# Tuning an antibody Fv against the protease Prp

The starting design was an antibody Fv modelled across the strands and neighbouring loops of Prp, a ribosomal processing cysteine protease from Clostridia. All structures and binding effects here are model predictions, so experiments might show something different.

Target: MITVNIVRDKSGFIWQYIVDGHAGYDEAGKDIICAAVTAVAYTGINALMELAGIKSYGLENGYMICSVPTDISPELKEKVSIILETVAVGFKQLELSYGDYVTVLDEEV

Starting design: VH: QITLKESGPTLVKPTQTLTLTCTFSGFSLDDDFAVDSWIRQPPGKALEWLASIVANSPASYNPSLKSRLTVTKDTSKNQVVLTMTNMDPVDTATYYCARRKNGALGYWGQGTLVTVSS VL: DIQMTQSPSSLSTSVGDRVTITCRASQDYNDRIAWYQQKPGKAPKLLIYDATNLQSGVASRFSGSGSGTDFTFTISSLQPEDVATYFCQQSLGNKFTFGQGTKLEIK

Modelled complex:
């Protein structure tokens, strides 16, 4: 099972997403799904870097976290919001297509 | 060798604010997106997760305690700081800091007992 | 919200016996289940991660199994030094949820 946590503040702004369980799958169907989840996850990381100037991610065996700093400007926050909502759309589409293998948890903290 | 050490007061009066510091040694926090957590354990009772933090991002908190907790991370000092407001005798516990590895809490401090008493 | 139900709450058995402790997750989120040993006055020590993986430096008599919602921790042959409290724990995102603990004693 791959679990994706999308973490929002009270205003609905996504400041973090976490992908867990994508590494180590070697079964045929699971390999394709792991690759799709990884592509969406790295799109968010790389888009933040290239388009917003934010390098803010960590990797650990089968675990990926992308986390936005709390002190970004309002103009940058709008750009980040579009990037991360796009990534969230991607993860939710994968859950719709592969719900037996991908679970998306969208939560406010 | 990676080590974590909790420091701060061991006795706090009811209603006071507790501040505990976890200091890391034996590695650098320069590329630190590791997950660091505070856990407590009342004497003879279960472990309770309090909060987790990654880099300079907002912390995640145990929902039952969220209004009383603040966690910050200072990578230049290799420190993670817990602040807990409005302490009560039921908050008497050993407080641990820990670091995630391989999906689990692989590194633990020795813990510090905090007693909340008049 | 994850809840971890650990059983039994206490267990008393003999040296050389097989010990089994179970944890049930309230929902099937993932297999990020860890097992810890805690001796009095000490911090917990990680024994098992990802439900089945033995942590480096941990004796081979300890093992873990299970998937989905039902997870089992086993000591194949109880030793005197294994007297401790054992905890299961699930991680989901940056959140950690512990079982209530199992106090293990020797008769």
């Amino acid at each position: 099972m791959i679990t994706v946590n999308i973490v929002r503040d009270k205003s609905g702004f996504i400041w973090q997403y976490i992908v867990d369980g994508h590494a180590g799958y070697d079964e045929a169907g699971k390999d394709i799904i792991c690759a799709a989840v990884t592509a969406v996850a790295y799109t968010g990381i790389n888009a933040l870097m290239e388009l917003a100037g934010i390098k803010s991610y960590g990797l650990e065996n089968g675990y990926m976290i992308c986390s936005v700093p709390t002190d970004i400007s309002p103009e940058l926050k709008e750009k980040v919001s579009i990037i991360l909502e796009t990534v969230a759309v991607g993860f939710k589409q994968l859950e719709l297509s592969y719900g037996d293998y991908v679970t998306v948890l969208d939560e406010e903290v | 060798q990676i080590t974590l050490k909790e420091s701060g007061p061991t006795l706090v009066k009811p209603t006071q604010t507790l501040t505990l510091t976890c200091t890391f040694s034996g590695f650098s926090l320069d590329d630190d997106f590791a997950v660091d957590s505070w856990i407590r354990q009342p004497p003879g009772k279960a472990l309770e997760w309090l909060a987790s933090i990654v880099a300079n991002s907002p912390a995640s908190y145990n929902p039952s305690l969220k209004s009383r907790l603040t966690v910050t991370k200072d990578t230049s000092k290799n420190q993670v700081v817990l602040t807990m407001t409005n302490m009560d005798p039921v908050d008497t516990a050993t407080y641990y800091c820990a670091r995630r590895k391989n999906g689990a809490l692989g590194y633990w401090g020795q813990g510090t007992l905090v007693t909340v008493s008049s | 919200d994850i809840q971890m139900t650990q059983s039994p709450s206490s267990l008393s058995t003999s040296v050389g016996d097989r010990v089994t402790i179970t944890c049930r997750a309230s929902q099937d989120y993932n297999d990020r289940i860890a097992w810890y040993q805690q001796k009095p006055g000490k911090a917990p020590k990680l024994l098992i991660y990802d439900a089945t993986n033995l942590q480096s430096g941990v004796a081979s008599r300890f093992s873990g199994s299970g998937s989905g919602t039902d997870f089992t921790f086993t000591i194949s042959s109880l030793q005197p030094e294994d007297v401790a409290t054992y905890f299961c724990q699930q991680s989901l995102g940056n959140k950690f949820t512990f079982g209530q603990g199992t106090k293990l004693e020797i008769k």

Binder residues are marked HC (heavy chain) or LC (light chain), and the rest belong to Prp. Numbering runs sequentially along each chain, not by an antibody scheme.

HC Phe33 lay against Prp Ser56, Tyr57 and Gly58, while CDR-H2 covered the area around Prp Trp15 and Ser67. LC Tyr29 and LC Leu92 both rested on Prp Leu105. Salt bridges joined HC Arg100 to Prp Glu60, LC Arg32 to Prp Asp20, and LC Lys95 to Prp Glu107.

## The loops around Prp Glu60, Trp15 and Leu105

Step 1 combined HC R100K, HC G103S and LC Y29F, and predicted affinity fell sharply. HC Arg100 had paired with Prp Glu60 and leaned on Tyr63, HC Gly103 had grazed Glu60, and LC Tyr29 had covered Leu105. Lysine keeps the charge but lacks arginine's flat, multi-donor head, which may have mattered. However, the variant could not be placed reliably, and no single mutation can be blamed.

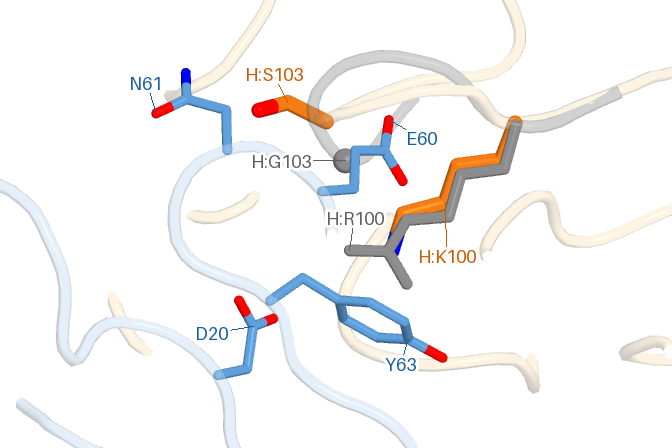
HC R100K and HC G103S near Prp Glu60 and Tyr63, overlaid on the earlier pose, with old side chains gray, new ones orange and target residues blue. The close-ups each come from a single predicted structure, whose polar contacts are dashed; the description keeps to bonds found in a majority of the models.

Step 2 tried HC F33M, HC S57A and LC L92F, for a large predicted loss. These replaced the ring lying along Prp Ser56 to Gly58, the hydroxyl bonded to Ser67, and the leucine against Thr3 and Leu105. The resulting pose was too uncertain to show which change mattered.

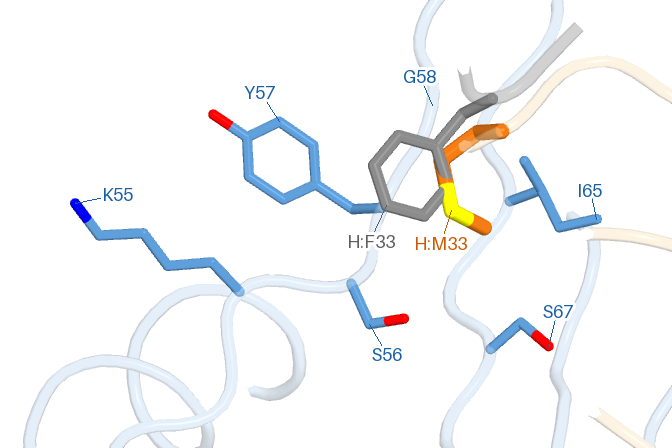
HC F33M beside Prp Ser56, Tyr57 and Gly58.

Step 3, HC P58Y, left predicted affinity about level. Tyrosine sat against Prp Trp15 and Thr70 as proline had, suggesting that either ring could cover this patch. LC Asn94 gained contact with Prp Ile18, while HC Ser57 lost contact with Trp15. The starting sequence remained the working design.

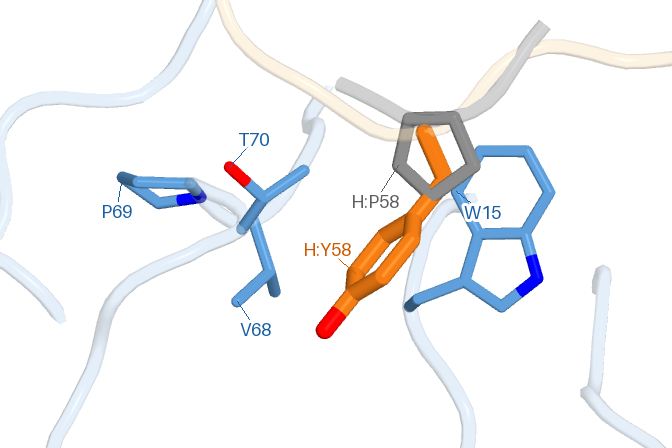
HC P58Y with Prp Trp15 and Thr70.

Step 4, HC K101G, was computed to be favorable and was carried forward. Lysine and glycine both only brushed Prp Glu60, so the local contacts do not explain the result. Elsewhere, LC Asn94 settled against Prp Ile18 and lost its hydrogen bond to Tyr63. Glycine may have eased the loop's backbone between HC Arg100 and HC Asn102, which both engaged Glu60.

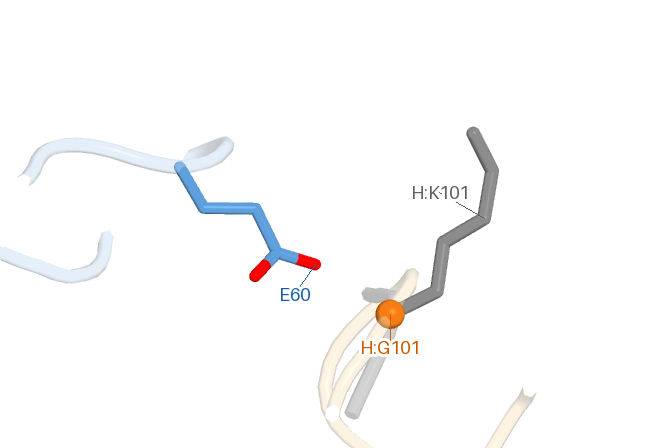
HC K101G near Prp Glu60.

## CDR-H2 and the strands bearing Prp Gln16 and Ser67

In step 5, HC L29P, HC S57V and LC L92Q made the modelled interaction much weaker. HC Leu29 had no lasting target contact, though proline there could have distorted CDR-H1. HC Ser57 had hydrogen-bonded to Prp Ser67 and the Val68 backbone, and LC Leu92 had covered Thr3 and Leu105. No dependable pose emerged, and the effects could not be separated.

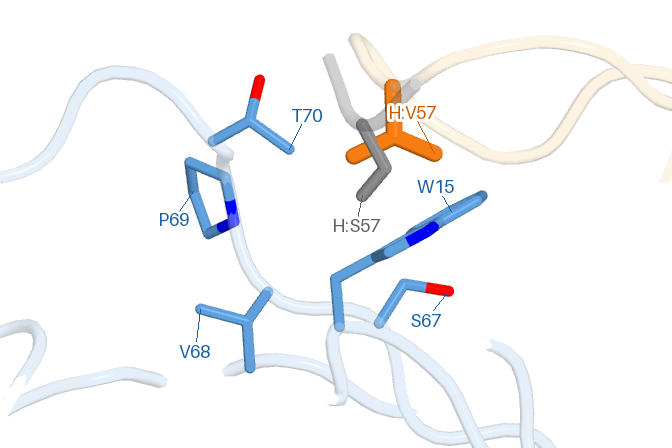
HC S57V beside Prp Trp15, Ser67 and Val68.

In step 6, HC A55E, HC S60N and LC I33L made the modelled interaction stronger, and all three entered the working design. HC Ser60 had hardly reached Prp Gln16, whereas the longer asparagine formed a hydrogen bond with it, a natural pairing of amides. Neither of the other positions held a steady target contact before or after. LC Asn94 traded a bond to Prp Gln16 for one to Tyr63, and HC Ser57 lost its bond to the Val68 backbone. The new asparagine is the most visible explanation, but it was never tested alone.

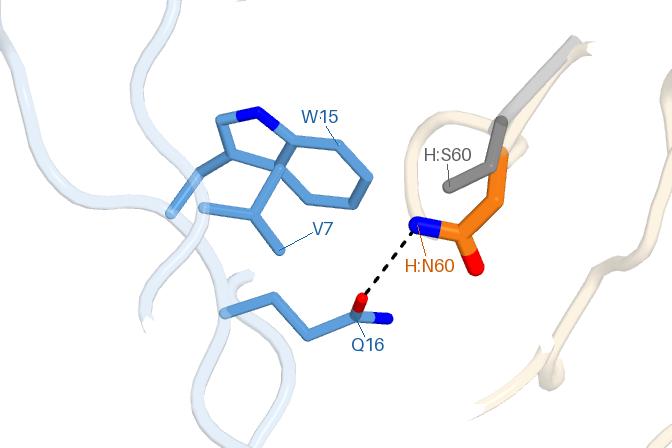
HC S60N with Prp Val7, Trp15 and Gln16.

Step 7, HC V54T, was computed to be roughly neutral and was not kept. Valine had nestled against Prp Ile65, while the similarly shaped but more polar threonine only skimmed Ile65 and Ser67. That small hydrophobic contact apparently contributed little.

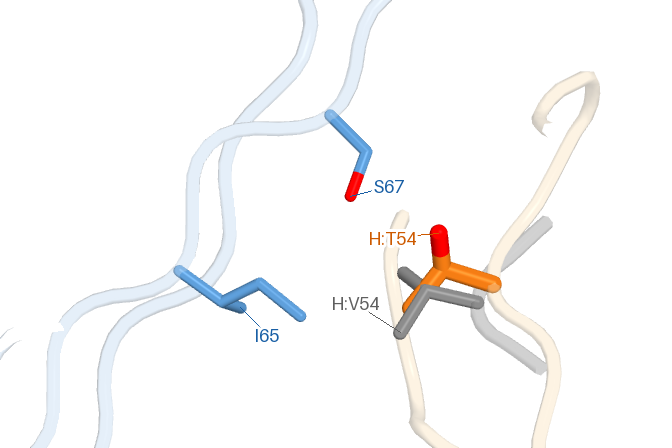
HC V54T near Prp Ile65 and Ser67.

Step 8, HC N60H, brought a large predicted loss. Histidine still bonded to Prp Gln16 and also reached Val7, while HC Asn56 and HC Ser57 gained contact with Pro69 and Trp15, respectively. Against that, HC Lys66 lost its hydrogen bond to the Prp Val109 backbone. The bulkier ring may have shifted the fit, but the contacts do not readily explain so large a drop.

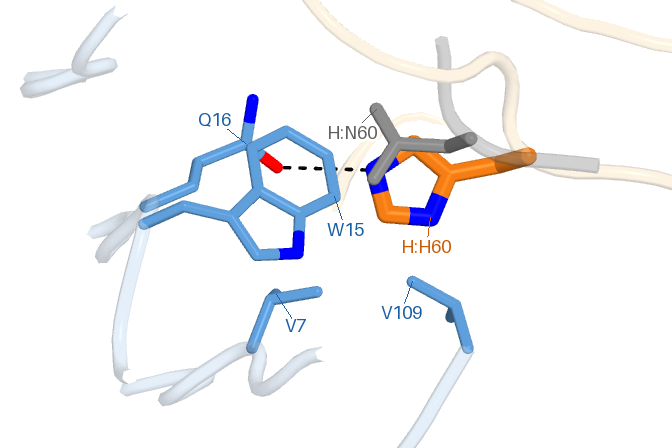
HC N60H among Prp Val7, Gln16 and Val109.

With HC E55M in step 9, predicted affinity hardly moved. Glutamate had no steady partner, whereas methionine lay against Prp Lys55 and Ser56, and HC Arg100 added packing against Glu60. The extra contact seemed to buy little, and the working design kept glutamate.

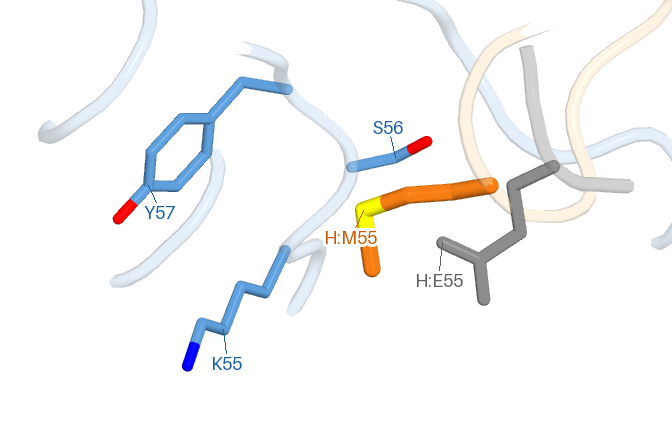
HC E55M beside Prp Lys55, Ser56 and Tyr57.

## The patches at Prp Asp20 and Ser67

Step 10, LC R32T, was computed to be strongly unfavorable. Arginine had lain against Prp Asp20, formed a salt bridge with it, and hydrogen-bonded to the backbone of Asn61 and Gly62. Threonine made only glancing contact with Asp20 and Gly21. It presumably lacked both the charge and the reach to tie that strand and loop together.

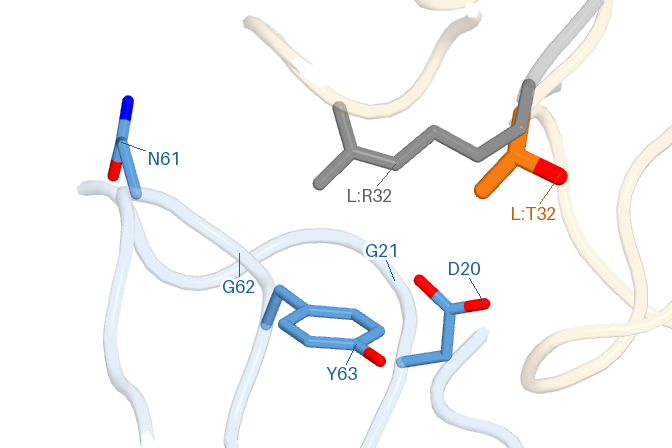
LC R32T with Prp Asp20, Gly21, Asn61 and Gly62.

Step 11 introduced HC S57V alone, and predicted affinity dropped steeply. Valine still touched Prp Ser67 but could not replace serine's hydrogen bond. The neighbouring backbone bond between HC Asn56 and Prp Thr70 also disappeared, suggesting that a small hydroxyl side chain helped seat the whole turn.

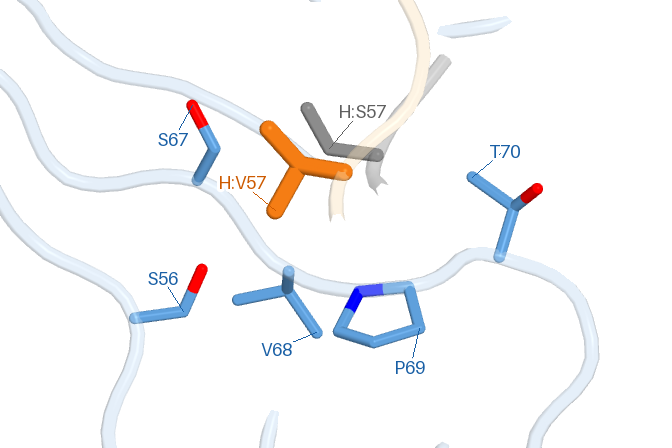
HC S57V near Prp Ser67, Pro69 and Thr70.

Step 12 combined HC P58I, LC R32H and LC K95R, and the modelled interaction became far weaker. The original residues had covered Prp Trp15 and Thr70, held Asp20 and its adjacent loop, and paired with Glu107, respectively. No trustworthy placement was found. Given step 10, losing LC Arg32 is a plausible cause, though the other mutations may have contributed.

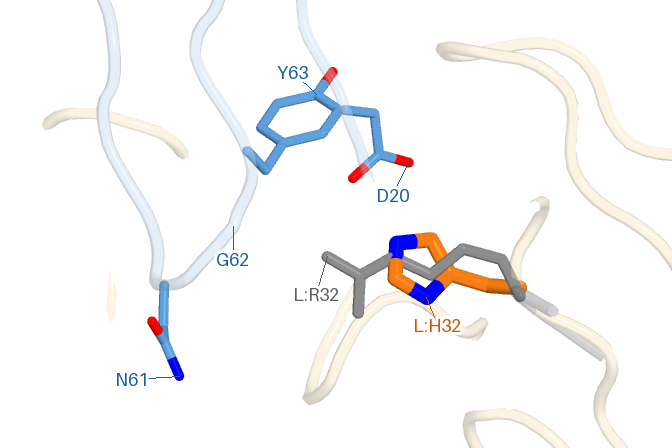
LC R32H overlaid on the earlier pose, with Prp Asp20, Asn61 and Gly62.

Step 13, HC S57E, gave a large predicted loss. Glutamate gave up serine's hold on Prp Ser67 and only grazed Pro69 and Thr70, and the HC Asn56 backbone bond to Thr70 was lost again. Together with valine, this suggested that the site needed a side chain both short and able to hydrogen-bond.

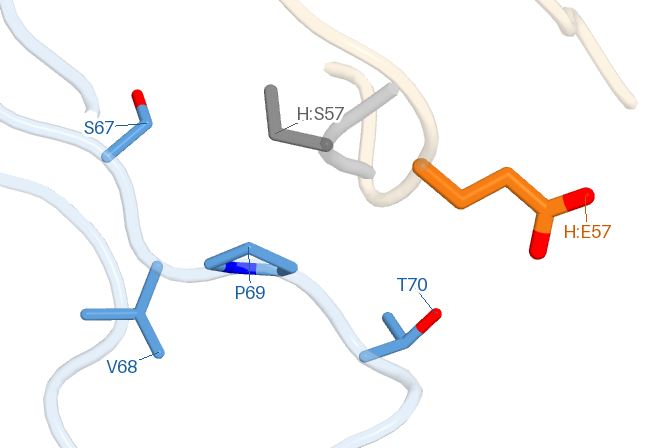
HC S57E beside Prp Ser67, Pro69 and Thr70.

## Contacts at Prp Tyr57 and Thr70

Step 14, HC F33Y, was computed to be unfavorable. Phenylalanine had fitted closely along Prp Ser56, Tyr57 and Gly58, but tyrosine only skirted Tyr57, Gly58 and Leu59. The HC Glu55 backbone gained a bond to Prp Ser56, while HC Val54 lost Ile65 and HC Asn56 lost its bond to Thr70. The added hydroxyl probably could not be accommodated without moving the ring and its neighbours.

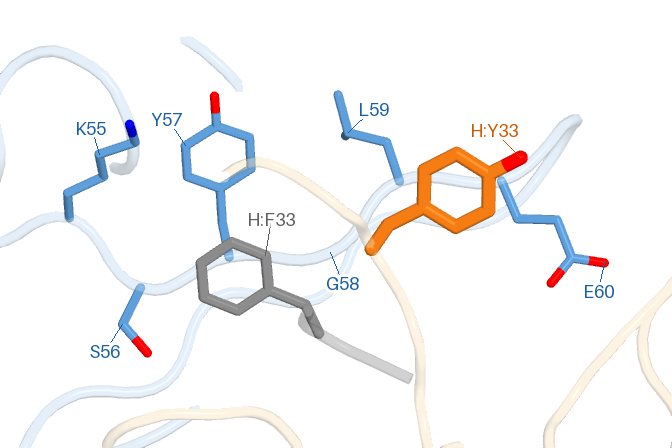
HC F33Y along Prp Ser56, Tyr57, Gly58 and Leu59.

With HC N56D in step 15, predicted affinity fell. Aspartate kept the backbone-to-backbone bond with Prp Thr70 and added another from its backbone to that residue, while HC Ser57 regained its bond to the Val68 backbone. These contacts do not account for the loss. One possibility is the cost of bringing an unpaired negative charge to the interface.

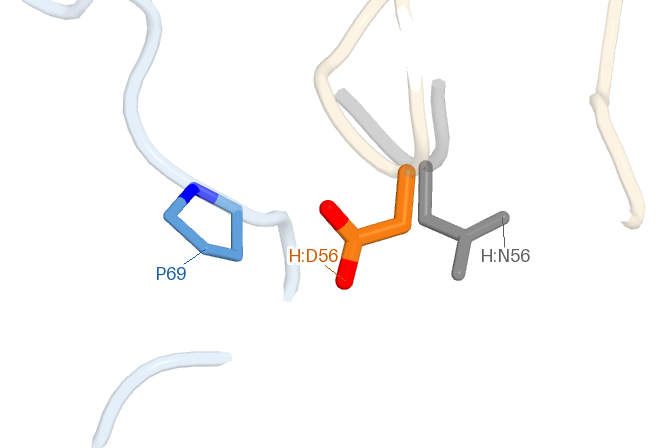
HC N56D near Prp Pro69.

## CDR-L1 and the strands it faced

Step 16, LC R32S, weakened the modelled interaction. Serine hydrogen-bonded to Prp Asp20 but supplied neither the salt bridge nor the bonds to the Asn61 and Gly62 backbone. LC Asn30 picked up contact with Prp Met1 and a bond to Thr3. These partial replacements may explain why the predicted loss was milder than with threonine.

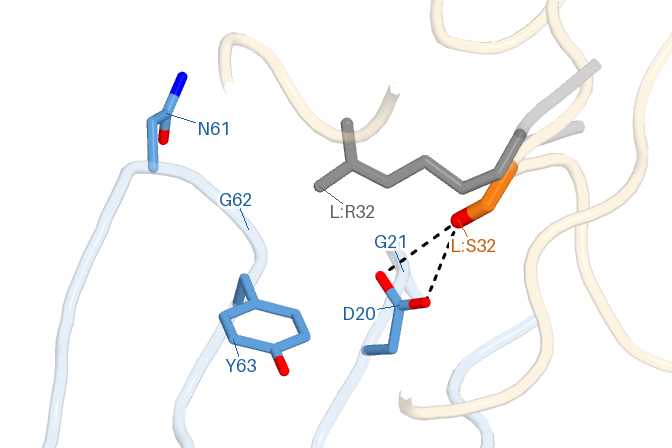
LC R32S with Prp Asp20, Asn61 and Gly62.

Step 17, LC Y29I, produced a large predicted loss. Tyrosine had rested on Prp Thr103 and Leu105, with its backbone bonded to Thr3, whereas isoleucine held no lasting contact. LC Leu92 also lost Leu105, and LC Asn94 lost its bond to Tyr63. New contacts from LC Asn30 to Prp Met1 and from HC Arg100 to Glu60 did not compensate. The broad ring likely helped position the light chain in a way the shorter, branched residue could not.

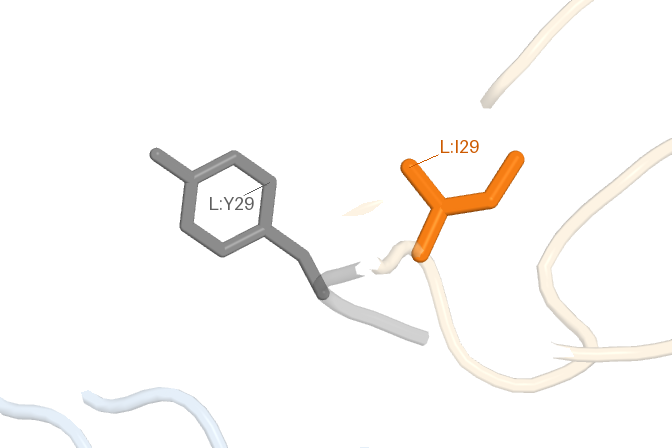
LC Y29I, with the old binder overlaid on the new pose.

## The interface as a whole

The best design came from step 6 and carried HC A55E, HC S60N, HC K101G and LC I33L. It showed a large predicted gain over the start, with a confidently modelled interface.

Final design: VH: QITLKESGPTLVKPTQTLTLTCTFSGFSLDDDFAVDSWIRQPPGKALEWLASIVENSPANYNPSLKSRLTVTKDTSKNQVVLTMTNMDPVDTATYYCARRGNGALGYWGQGTLVTVSS VL: DIQMTQSPSSLSTSVGDRVTITCRASQDYNDRLAWYQQKPGKAPKLLIYDATNLQSGVASRFSGSGSGTDFTFTISSLQPEDVATYFCQQSLGNKFTFGQGTKLEIK

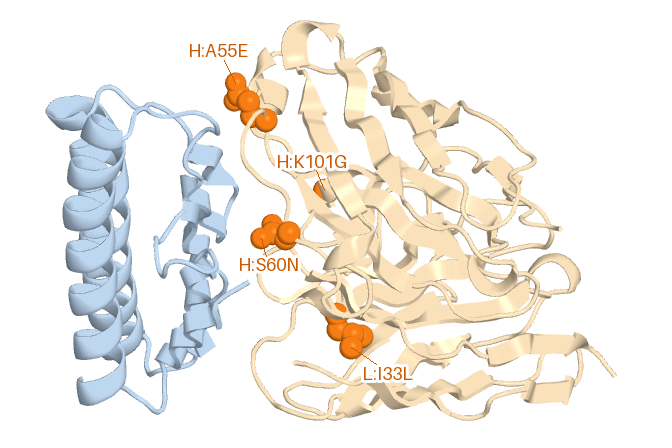
The final complex, with Prp pale blue, the binder pale orange and side chains that differ from the start as orange spheres.

The predictions favored a long, positive side chain at LC Arg32 to span Prp Asp20 and the Asn61–Gly62 backbone, and a small hydroxyl at HC Ser57 for Prp Ser67. They also favored aromatic rings at LC Tyr29, over Prp Thr103 and Leu105, and at HC Phe33, along Prp Ser56 to Gly58. A compact amide suited HC position 60 opposite Prp Gln16, and glycine was preferred to lysine at HC position 101. The salt bridges from HC Arg100 and LC Lys95 persisted, though neither was tested alone.

HC positions 54, 55 and 58 tolerated the single mutations tried, without predicted benefit. The predictions argued against shortening LC Arg32, removing the LC Tyr29 ring, adding a hydroxyl to HC Phe33, enlarging HC Ser57 or HC Asn60, and making HC Asn56 acidic, even when such changes added contacts nearby.